# Side-chain replacements in a minibinder against NADH dehydrogenase subunit 8-A

The target was NADH dehydrogenase [ubiquinone] 1 alpha subcomplex subunit 8-A from Streptophytina, an accessory subunit of mitochondrial complex I.

Target sequence: MASATVDPSGNPIPTSAVLMAASKHLAVKCRSENLAFIKCKKKDPNPEKCLDKGREVTHCVLNLLKSLHQTCPKELDAYAGCLYYYTNEFDLCRKEQEVFEKACSLSE

The site was a mostly helical surface, with a hydrophobic middle and charged edges. The binder was a three-helix miniprotein of 83 residues.

Starting design: NPNAITFEEVDGILMAAVSMLPILKDFGPISNKDFEDLADLAKEIYDLIQEVDLDDPDVQELIDYIADVTGYMIETLQKIKDQ

Co-folded model of the target and the binder:
Amino acid sequence: MASATVDPSGNPIPTSAVLMAASKHLAVKCRSENLAFIKCKKKDPNPEKCLDKGREVTHCVLNLLKSLHQTCPKELDAYAGCLYYYTNEFDLCRKEQEVFEKACSLSE
Amino acid sequence: NPNAITFEEVDGILMAAVSMLPILKDFGPISNKDFEDLADLAKEIYDLIQEVDLDDPDVQELIDYIADVTGYMIETLQKIKDQ
Repeated sequence: MASATVDPSGNPIPTSAVLMAASKHLAVKCRSENLAFIKCKKKDPNPEKCLDKGREVTHCVLNLLKSLHQTCPKELDAYAGCLYYYTNEFDLCRKEQEVFEKACSLSE
Repeated sequence: NPNAITFEEVDGILMAAVSMLPILKDFGPISNKDFEDLADLAKEIYDLIQEVDLDDPDVQELIDYIADVTGYMIETLQKIKDQ
């Protein structure tokens, strides 16, 4: 695992591989925050107008990653590590994905 | 087709990509590897749009959103790379 999944304090680091590993959970948990942010950016190119919505996305994602790390840390690390090694190729990491999604259910 | 990418996976990939934009603003690039991964993710999402089934109205709203996000991410990542 080239990128650590957690910082020295044990907080999840939102690297591309970690975000991709949690991607389905993000689509369930943080959908409205993501949609509000991109709709804001689409309608208003002024970066200052969307800072609050961006912060809401960041908070939702970091809270989700913290919850996943508390619930299934080894499974998350294994799946994110596979995605990192294969540059986010999901079809090369299906076994790790299955194990992770069983340990951290999408339905809650 | 057990290896085929699913609608849920396309949806999740795009939500992850959207999430990276505000996260980069708060954290900045963590490493050159993360910057390169973001560029690759934006390209992968752009390519995946062409494979999504468009018969569902909710999917169509997501596709429109995807096209906007992908263009914005590619443009933003190019600006970061040029800095």

All structures and binding outcomes here were computed, not measured.

In the starting model, binder helix 1 ran from target F90 and R94, past L19 and M20, to F37, T58 and V61. Helix 2 lay near target T15 and S16, and helix 3 near target I38, K41 and K42. Each variant was made from the best design so far, and every replacement was in the binder.

## D26→Q, K33→A and V69→F

Binder D26 had hydrogen-bonded to target T58, K33 had touched target Y84, and V69 had rested on target I38. The predicted interaction of this variant kept about the strength of the starting design, which was retained.

Q26 still touched T58 but lacked the hydrogen bond, A33 made no lasting contact, and F69 reached target K41 as well as I38. Small gains and losses may have cancelled.

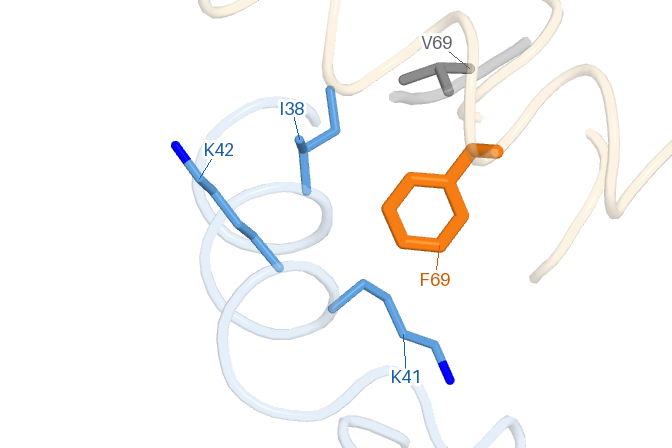
V69→F beside target I38, K41 and K42, with the old side chain in gray, the new one in orange and target residues in blue. Here and below, any dashes link polar atoms that lie close in one sampled model; the text counts only contacts that most of the models share.

## V18→F, I23→S and D68→Q

Binder V18 had lain against target N34, I23 had sat among target P14, L19, T58 and V61, and D68 had formed a salt bridge with target K42. The prediction was a regression from the best design so far.

The binder could not be placed reliably. Serine may have left a largely hydrophobic hollow unfilled, though crowding by F18 or the missing charge at 68 could also have been responsible.

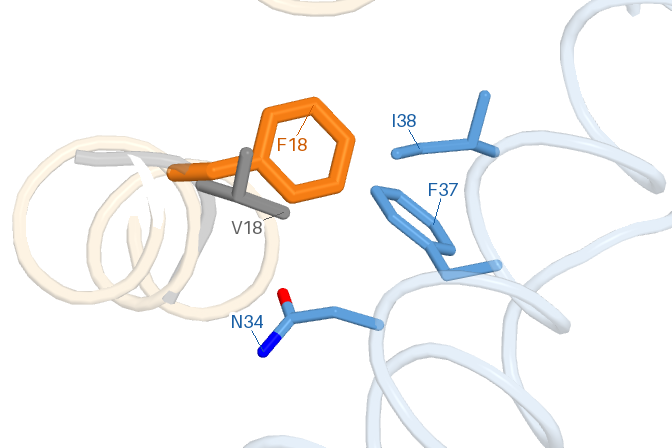
V18→F with target N34, F37 and I38.

## E9→F, I13→V and D34→P

Binder E9 had touched target K24, paired with R94 and hydrogen-bonded to Q97. I13 had leaned on target M20 and F90, and D34 on target T15. When these replacements went into the binder, predicted affinity fell.

No dependable arrangement emerged. Phenylalanine cannot supply glutamate's polar bonds, valine has less reach than isoleucine, and proline can disturb a helix, so each was a plausible cause.

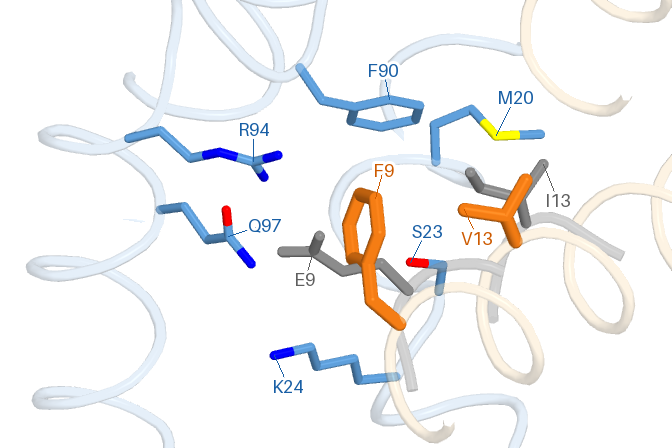
E9→F and I13→V near target M20, K24, F90, R94 and Q97.

## K43→I

Binder K43, in helix 2, had made no persistent contact with the target. Versus the best design so far, K43→I was predicted to bind about equally well, and it was not adopted on its own.

I43 also stayed clear of the target, which probably explains the tolerance. Binder D34 left target T15 and D37 lost its hydrogen bond to target S16, at no evident cost.

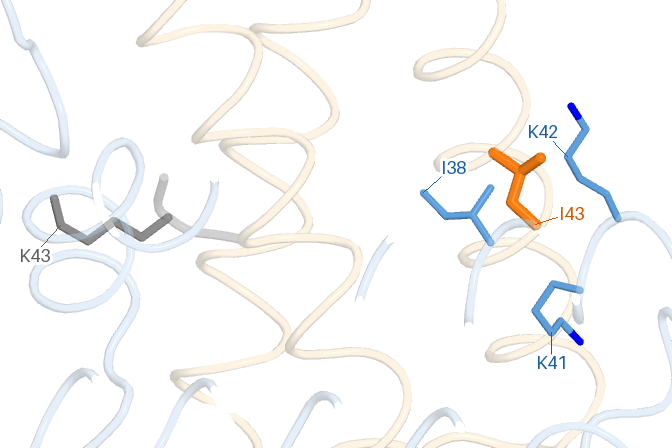
K43→I with target I38, K41 and K42, the old binder laid onto the new pose.

## D40→E and Y65→L

Binder D40 had no regular partner on the target, while Y65, in helix 3, had covered target L35 and I38. With both replacements, engagement was expected to be preserved, and the starting design stayed in place.

E40 found no partner either, and L65 only grazed L35. The aromatic contact therefore seemed to contribute little.

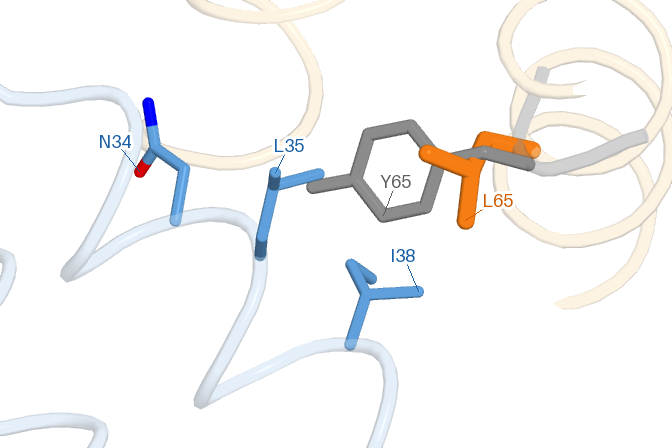
Y65→L beside target N34, L35 and I38.

## Y65→Q

This variant exchanged the same tyrosine over target L35 and I38 for a polar amide. The binder with Y65→Q was a comparable predicted hit to the best design so far and was not carried forward.

Q65 had no stable contact, while binder Y72 picked up target I38. That compensation may have helped, but position 65 again appeared undemanding.

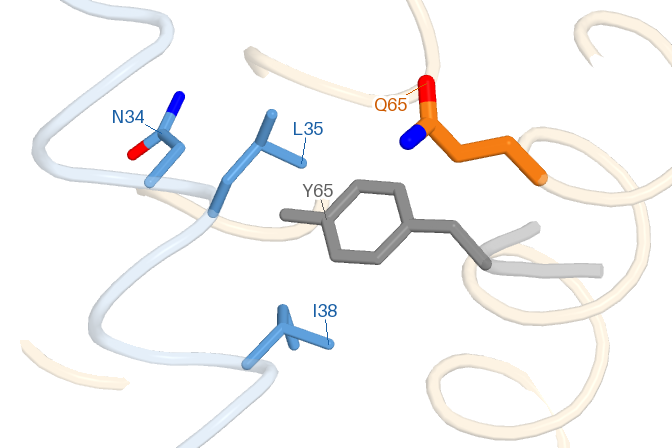
Y65→Q beside target N34, L35 and I38.

## A4→W, L21→F and K33→F

Binder A4, in the opening loop, had hydrogen-bonded through its backbone to target R94. L21 had touched target F37, and K33 target Y84. The modelled interaction stayed about as strong as that of the best design so far, so the variant was set aside.

W4 kept the backbone bond, which needs no particular side chain. F21 remained on F37, and F33 met target S16. Binder N3 and M15 lost backbone hydrogen bonds, and the added rings apparently brought no net benefit.

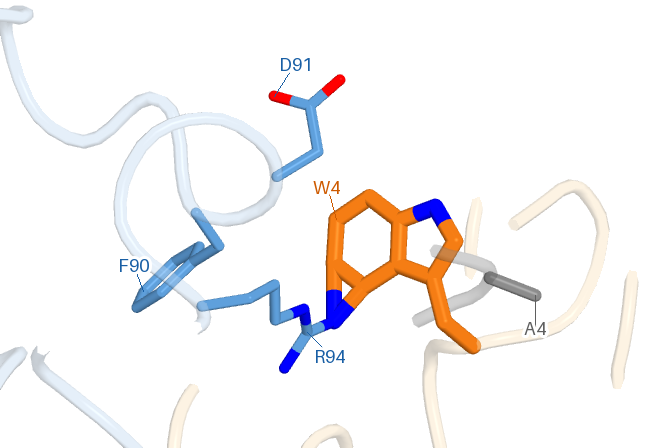
A4→W near target F90, D91 and R94.

## I13→M, N32→Q and K43→I

Binder I13 had nestled against target M20 and F90, while N32 and K43 had no steady partners. The prediction was an improvement on the best design so far, and all three replacements were carried forward.

M13 touched the same target residues, and Q32 and I43 stayed off the target. A flexible methionine may fit this hydrophobic patch better than a branched isoleucine. K43→I alone had been neutral, but I13→M was never separated from N32→Q, so the credit remained uncertain.

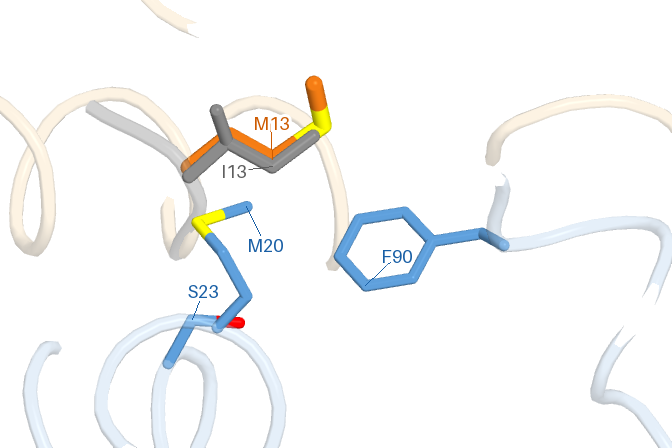
I13→M with target M20, S23 and F90.

## P22→L

Binder P22, in helix 1, had fitted against target F37, G54 and V57. Versus the best design so far, P22→L was predicted to bind worse.

The model gave no trustworthy placement. Target G54, having no side chain, lets the helices approach closely, and leucine was probably too bulky for the space.

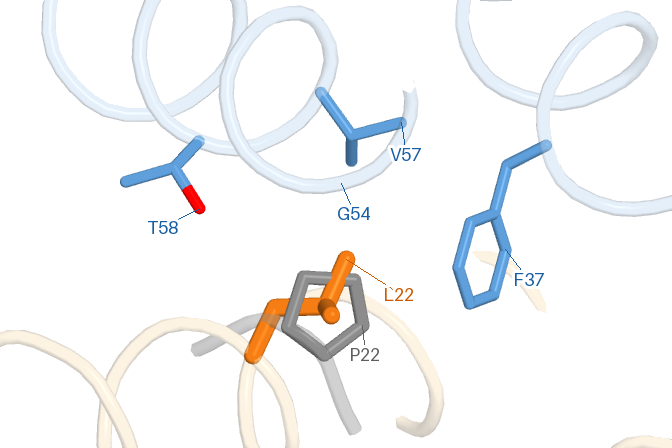
P22→L among target F37, G54, V57 and T58.

## I23→Y, D26→H and L38→H

Binder I23 had contacted target P14, T58 and V61, D26 had hydrogen-bonded to target T58, and L38 had touched target S16. Once the binder took on these replacements, its engagement was expected to be impaired.

The new contacts could not be established. Tyrosine may have overfilled the hollow that serine had perhaps underfilled, although either histidine could have contributed.

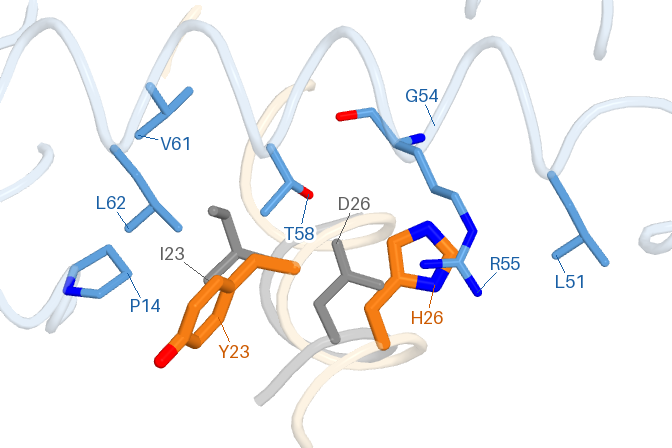
I23→Y and D26→H near target P14, G54, R55, T58, V61 and L62.

## S19→Y and L21→Y

Binder S19 had hydrogen-bonded to target N34, and L21 had brushed target F37. The binder with both tyrosines was a far weaker predicted hit than the best design so far.

It settled into no convincing position. Residue 19 faced the middle of the site, where a large ring would probably keep helix 1 from seating, but Y21 could not be ruled out.

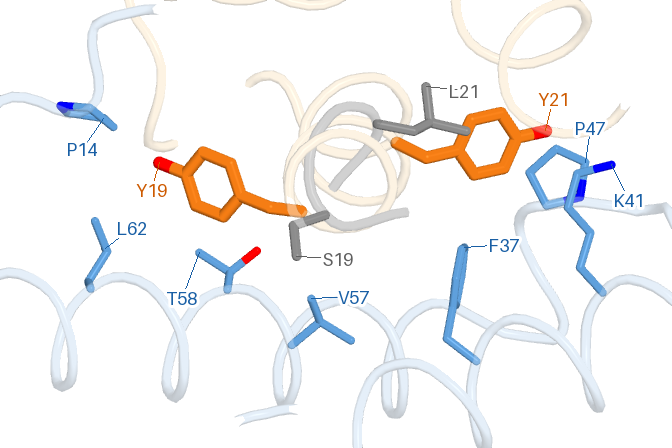
S19→Y and L21→Y with target P14, F37, K41, V57 and T58.

## E9→W, K25→W and F27→L

Binder E9 had formed salt bridges with target K24 and R94 and a hydrogen bond with Q97. K25 had rested on target L51, and F27 on target P14 and L62. The computed interaction lost a great deal of strength against the best design so far.

No reliable complex was obtained. As with E9→F, an aromatic had displaced an acid from between basic residues, a likely penalty, though neither variant isolated it.

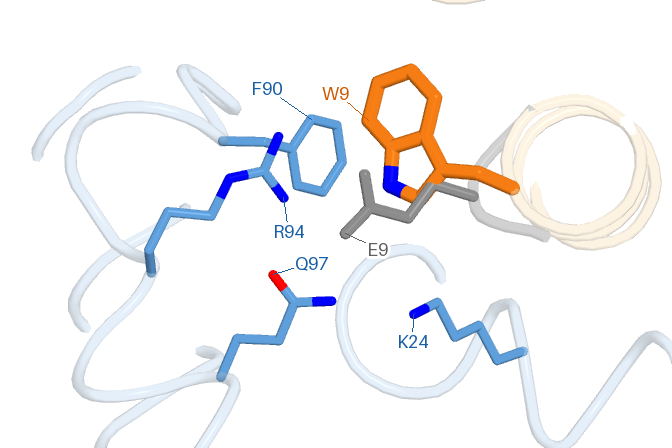
E9→W beside target K24, F90, R94 and Q97.

## D26→T and P29→L

Binder D26 had touched and hydrogen-bonded to target T58, while P29, in the loop after helix 1, had no lasting contact. The prediction was a large improvement on the best design so far, and both replacements were kept.

T26 only skimmed T58, L29 reached target A4, and the binder shifted on the target. Binder V18 and F35 gained target F37, and Q32 met target P47. Meanwhile binder F27 left target L62, and I30 left target I13 and T15. Removing proline may have freed the loop and allowed better hydrophobic packing, but the effects of the two replacements were not separated.

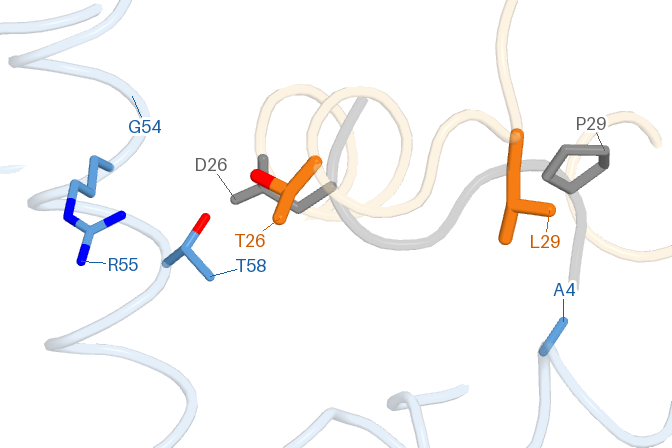
D26→T and P29→L with target A4, G54, R55 and T58.

## M13→K

Binder M13 had lain against target M20 and F90. When lysine took its place, predicted affinity fell sharply.

K13 still touched both residues, while binder I5 lost its contact with target F90. Lysine has a reach similar to methionine's, so the likely cost was bringing a charge into a hydrophobic patch. Keeping the same neighbors did not mean keeping suitable chemistry.

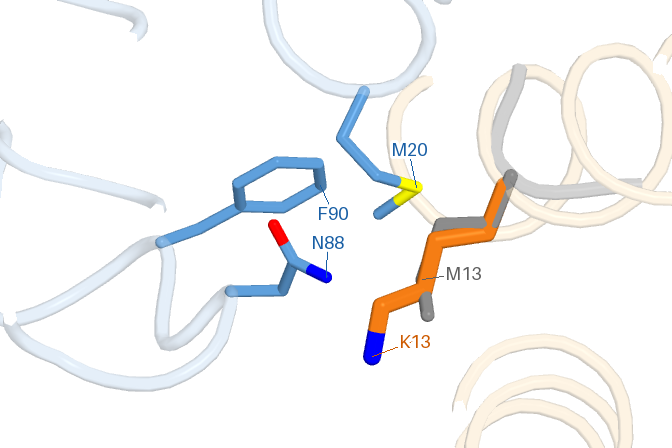
M13→K beside target M20, N88 and F90.

## D11→Q and S19→F

Binder D11 had formed a salt bridge with target R31, and S19 a hydrogen bond with target N34. Versus the best design so far, this variant was predicted to bind far worse.

Both bonds disappeared. Q11 made only glancing contact with target A27, while F19 lodged among target P14, L19, T58, V61 and L62. Despite that packing, binder M15, V18 and M20 lost target A27, I38 and S16, respectively. The ring may have unseated helix 1, consistent with the S19→Y variant, though the lost salt bridge could also have mattered.

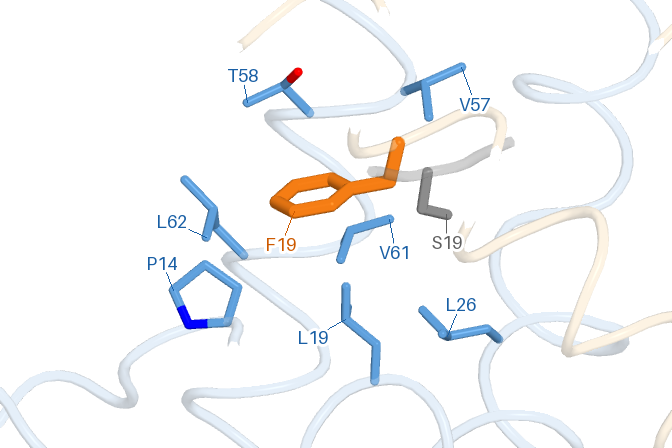
S19→F among target P14, L19, T58, V61 and L62.

## P22→N

Binder P22 still sat against target F37, G54 and V57. With asparagine there, engagement was expected to be enhanced, and the variant became the best design so far.

N22 kept those contacts, and both N22 and binder I23 gained backbone hydrogen bonds with target T58. Binder L21 settled onto target F37, while S19 lost its bond to target N34 and Q32 left target P47. Replacing proline may have relaxed the helix. Because leucine had fared worse, albeit before the binder shifted, asparagine's smaller, polar side chain probably mattered too.

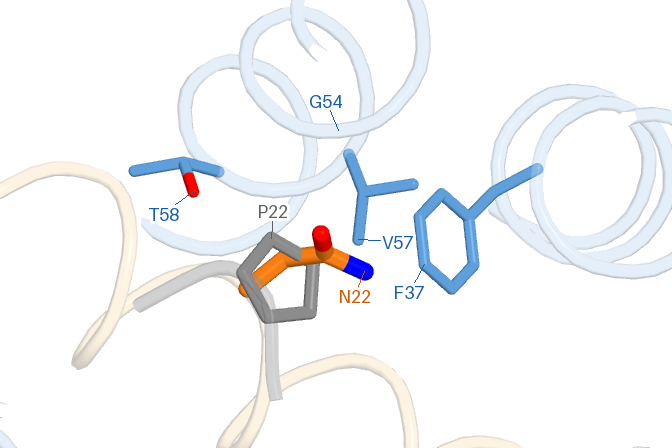
P22→N among target F37, G54, V57 and T58.

## T26→S, I43→V and K81→L

By this stage, binder T26 hydrogen-bonded to target T58, and I43 lay against target K41 and K42. K81, in helix 3, touched target I13 and T15 and made a backbone hydrogen bond with T5. The binder with all three replacements was a comparable predicted hit and was not adopted.

S26 and V43 kept their predecessors' contacts, probably because a hydroxyl and a branched hydrophobic group were conserved. L81 touched target T5 and I13 without the hydrogen bond, at no apparent cost.

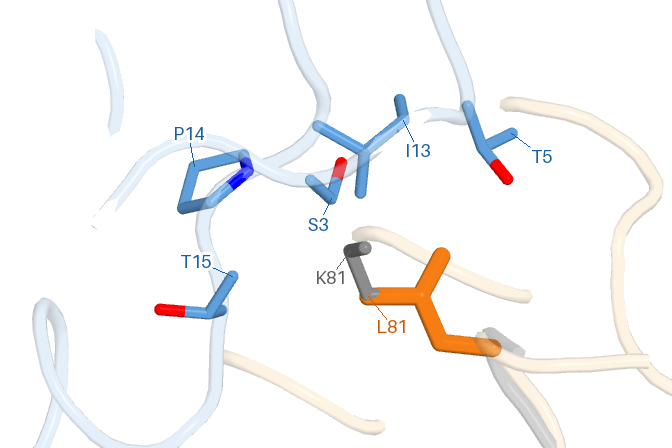
K81→L near target T5, I13, P14 and T15.

## Y46→W and I74→L

Binder Y46, in helix 2, had covered target L35 and I38, and I74, in helix 3, had touched target M20. The predicted interaction kept roughly the strength of the best design so far, which was retained.

W46 covered the same residues, and L74 reached target S16 as well as M20. Binder M20 gained target T15, but A16 lost target M20 and Q78 no longer rested on target S16. These conservative exchanges seemed only to redistribute the packing.

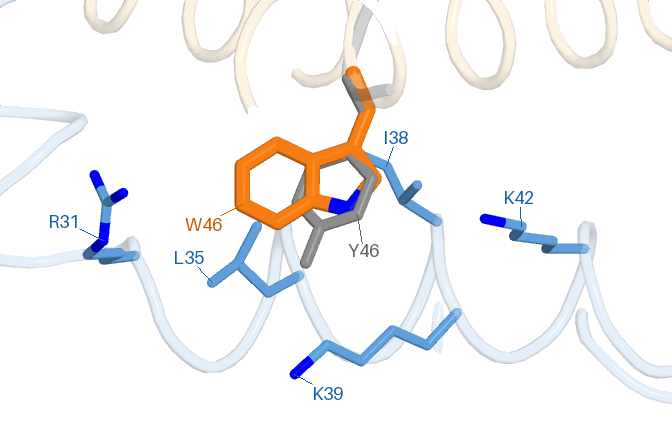
Y46→W with target R31, L35, I38, K39 and K42.

## The final design

The best design overall was the P22→N variant, which also carried I13→M, D26→T, P29→L, N32→Q and K43→I. It was predicted to bind far better than the start, and its interface was modelled with confidence.

Final sequence: NPNAITFEEVDGMLMAAVSMLNILKTFGLISQKDFEDLADLAIEIYDLIQEVDLDDPDVQELIDYIADVTGYMIETLQKIKDQ

Helix 1 still spanned the site, but the supporting helices had traded sides. Helix 2 now faced target I38, K41 and K42, and helix 3 faced target T15, S16 and M20.

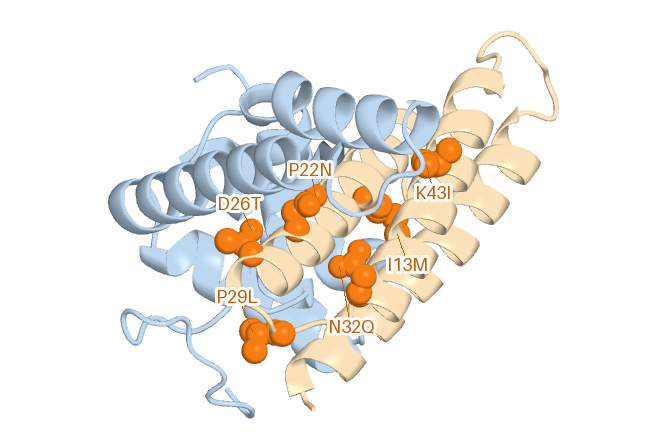
The whole final complex, with the target in pale blue, the binder in pale orange and side chains that differ from the start as orange spheres.

## What this target wants from a binder

The predictions favored an interface carried by helix 1. Binder position 13 suited an uncharged, hydrophobic side chain such as methionine against target M20 and F90. Position 22 suited asparagine against target F37, G54 and V57, with backbone bonding to T58. Single replacements supported both preferences.

Combined replacements suggested, less firmly, a small residue at binder 19, isoleucine at 23 and acids at 9 and 11 facing target R94 and R31. They also favored threonine or serine at 26 together with leucine at 29. On the supporting helices, similar side chains appeared interchangeable at binder 43, 46 and 74.

The predictions disfavored lysine at binder 13 and leucine at 22, along with variants carrying aromatics at 9 or 19, or serine or tyrosine at 23. Along helix 1, they rewarded matching size and polarity to the site more than adding bulk.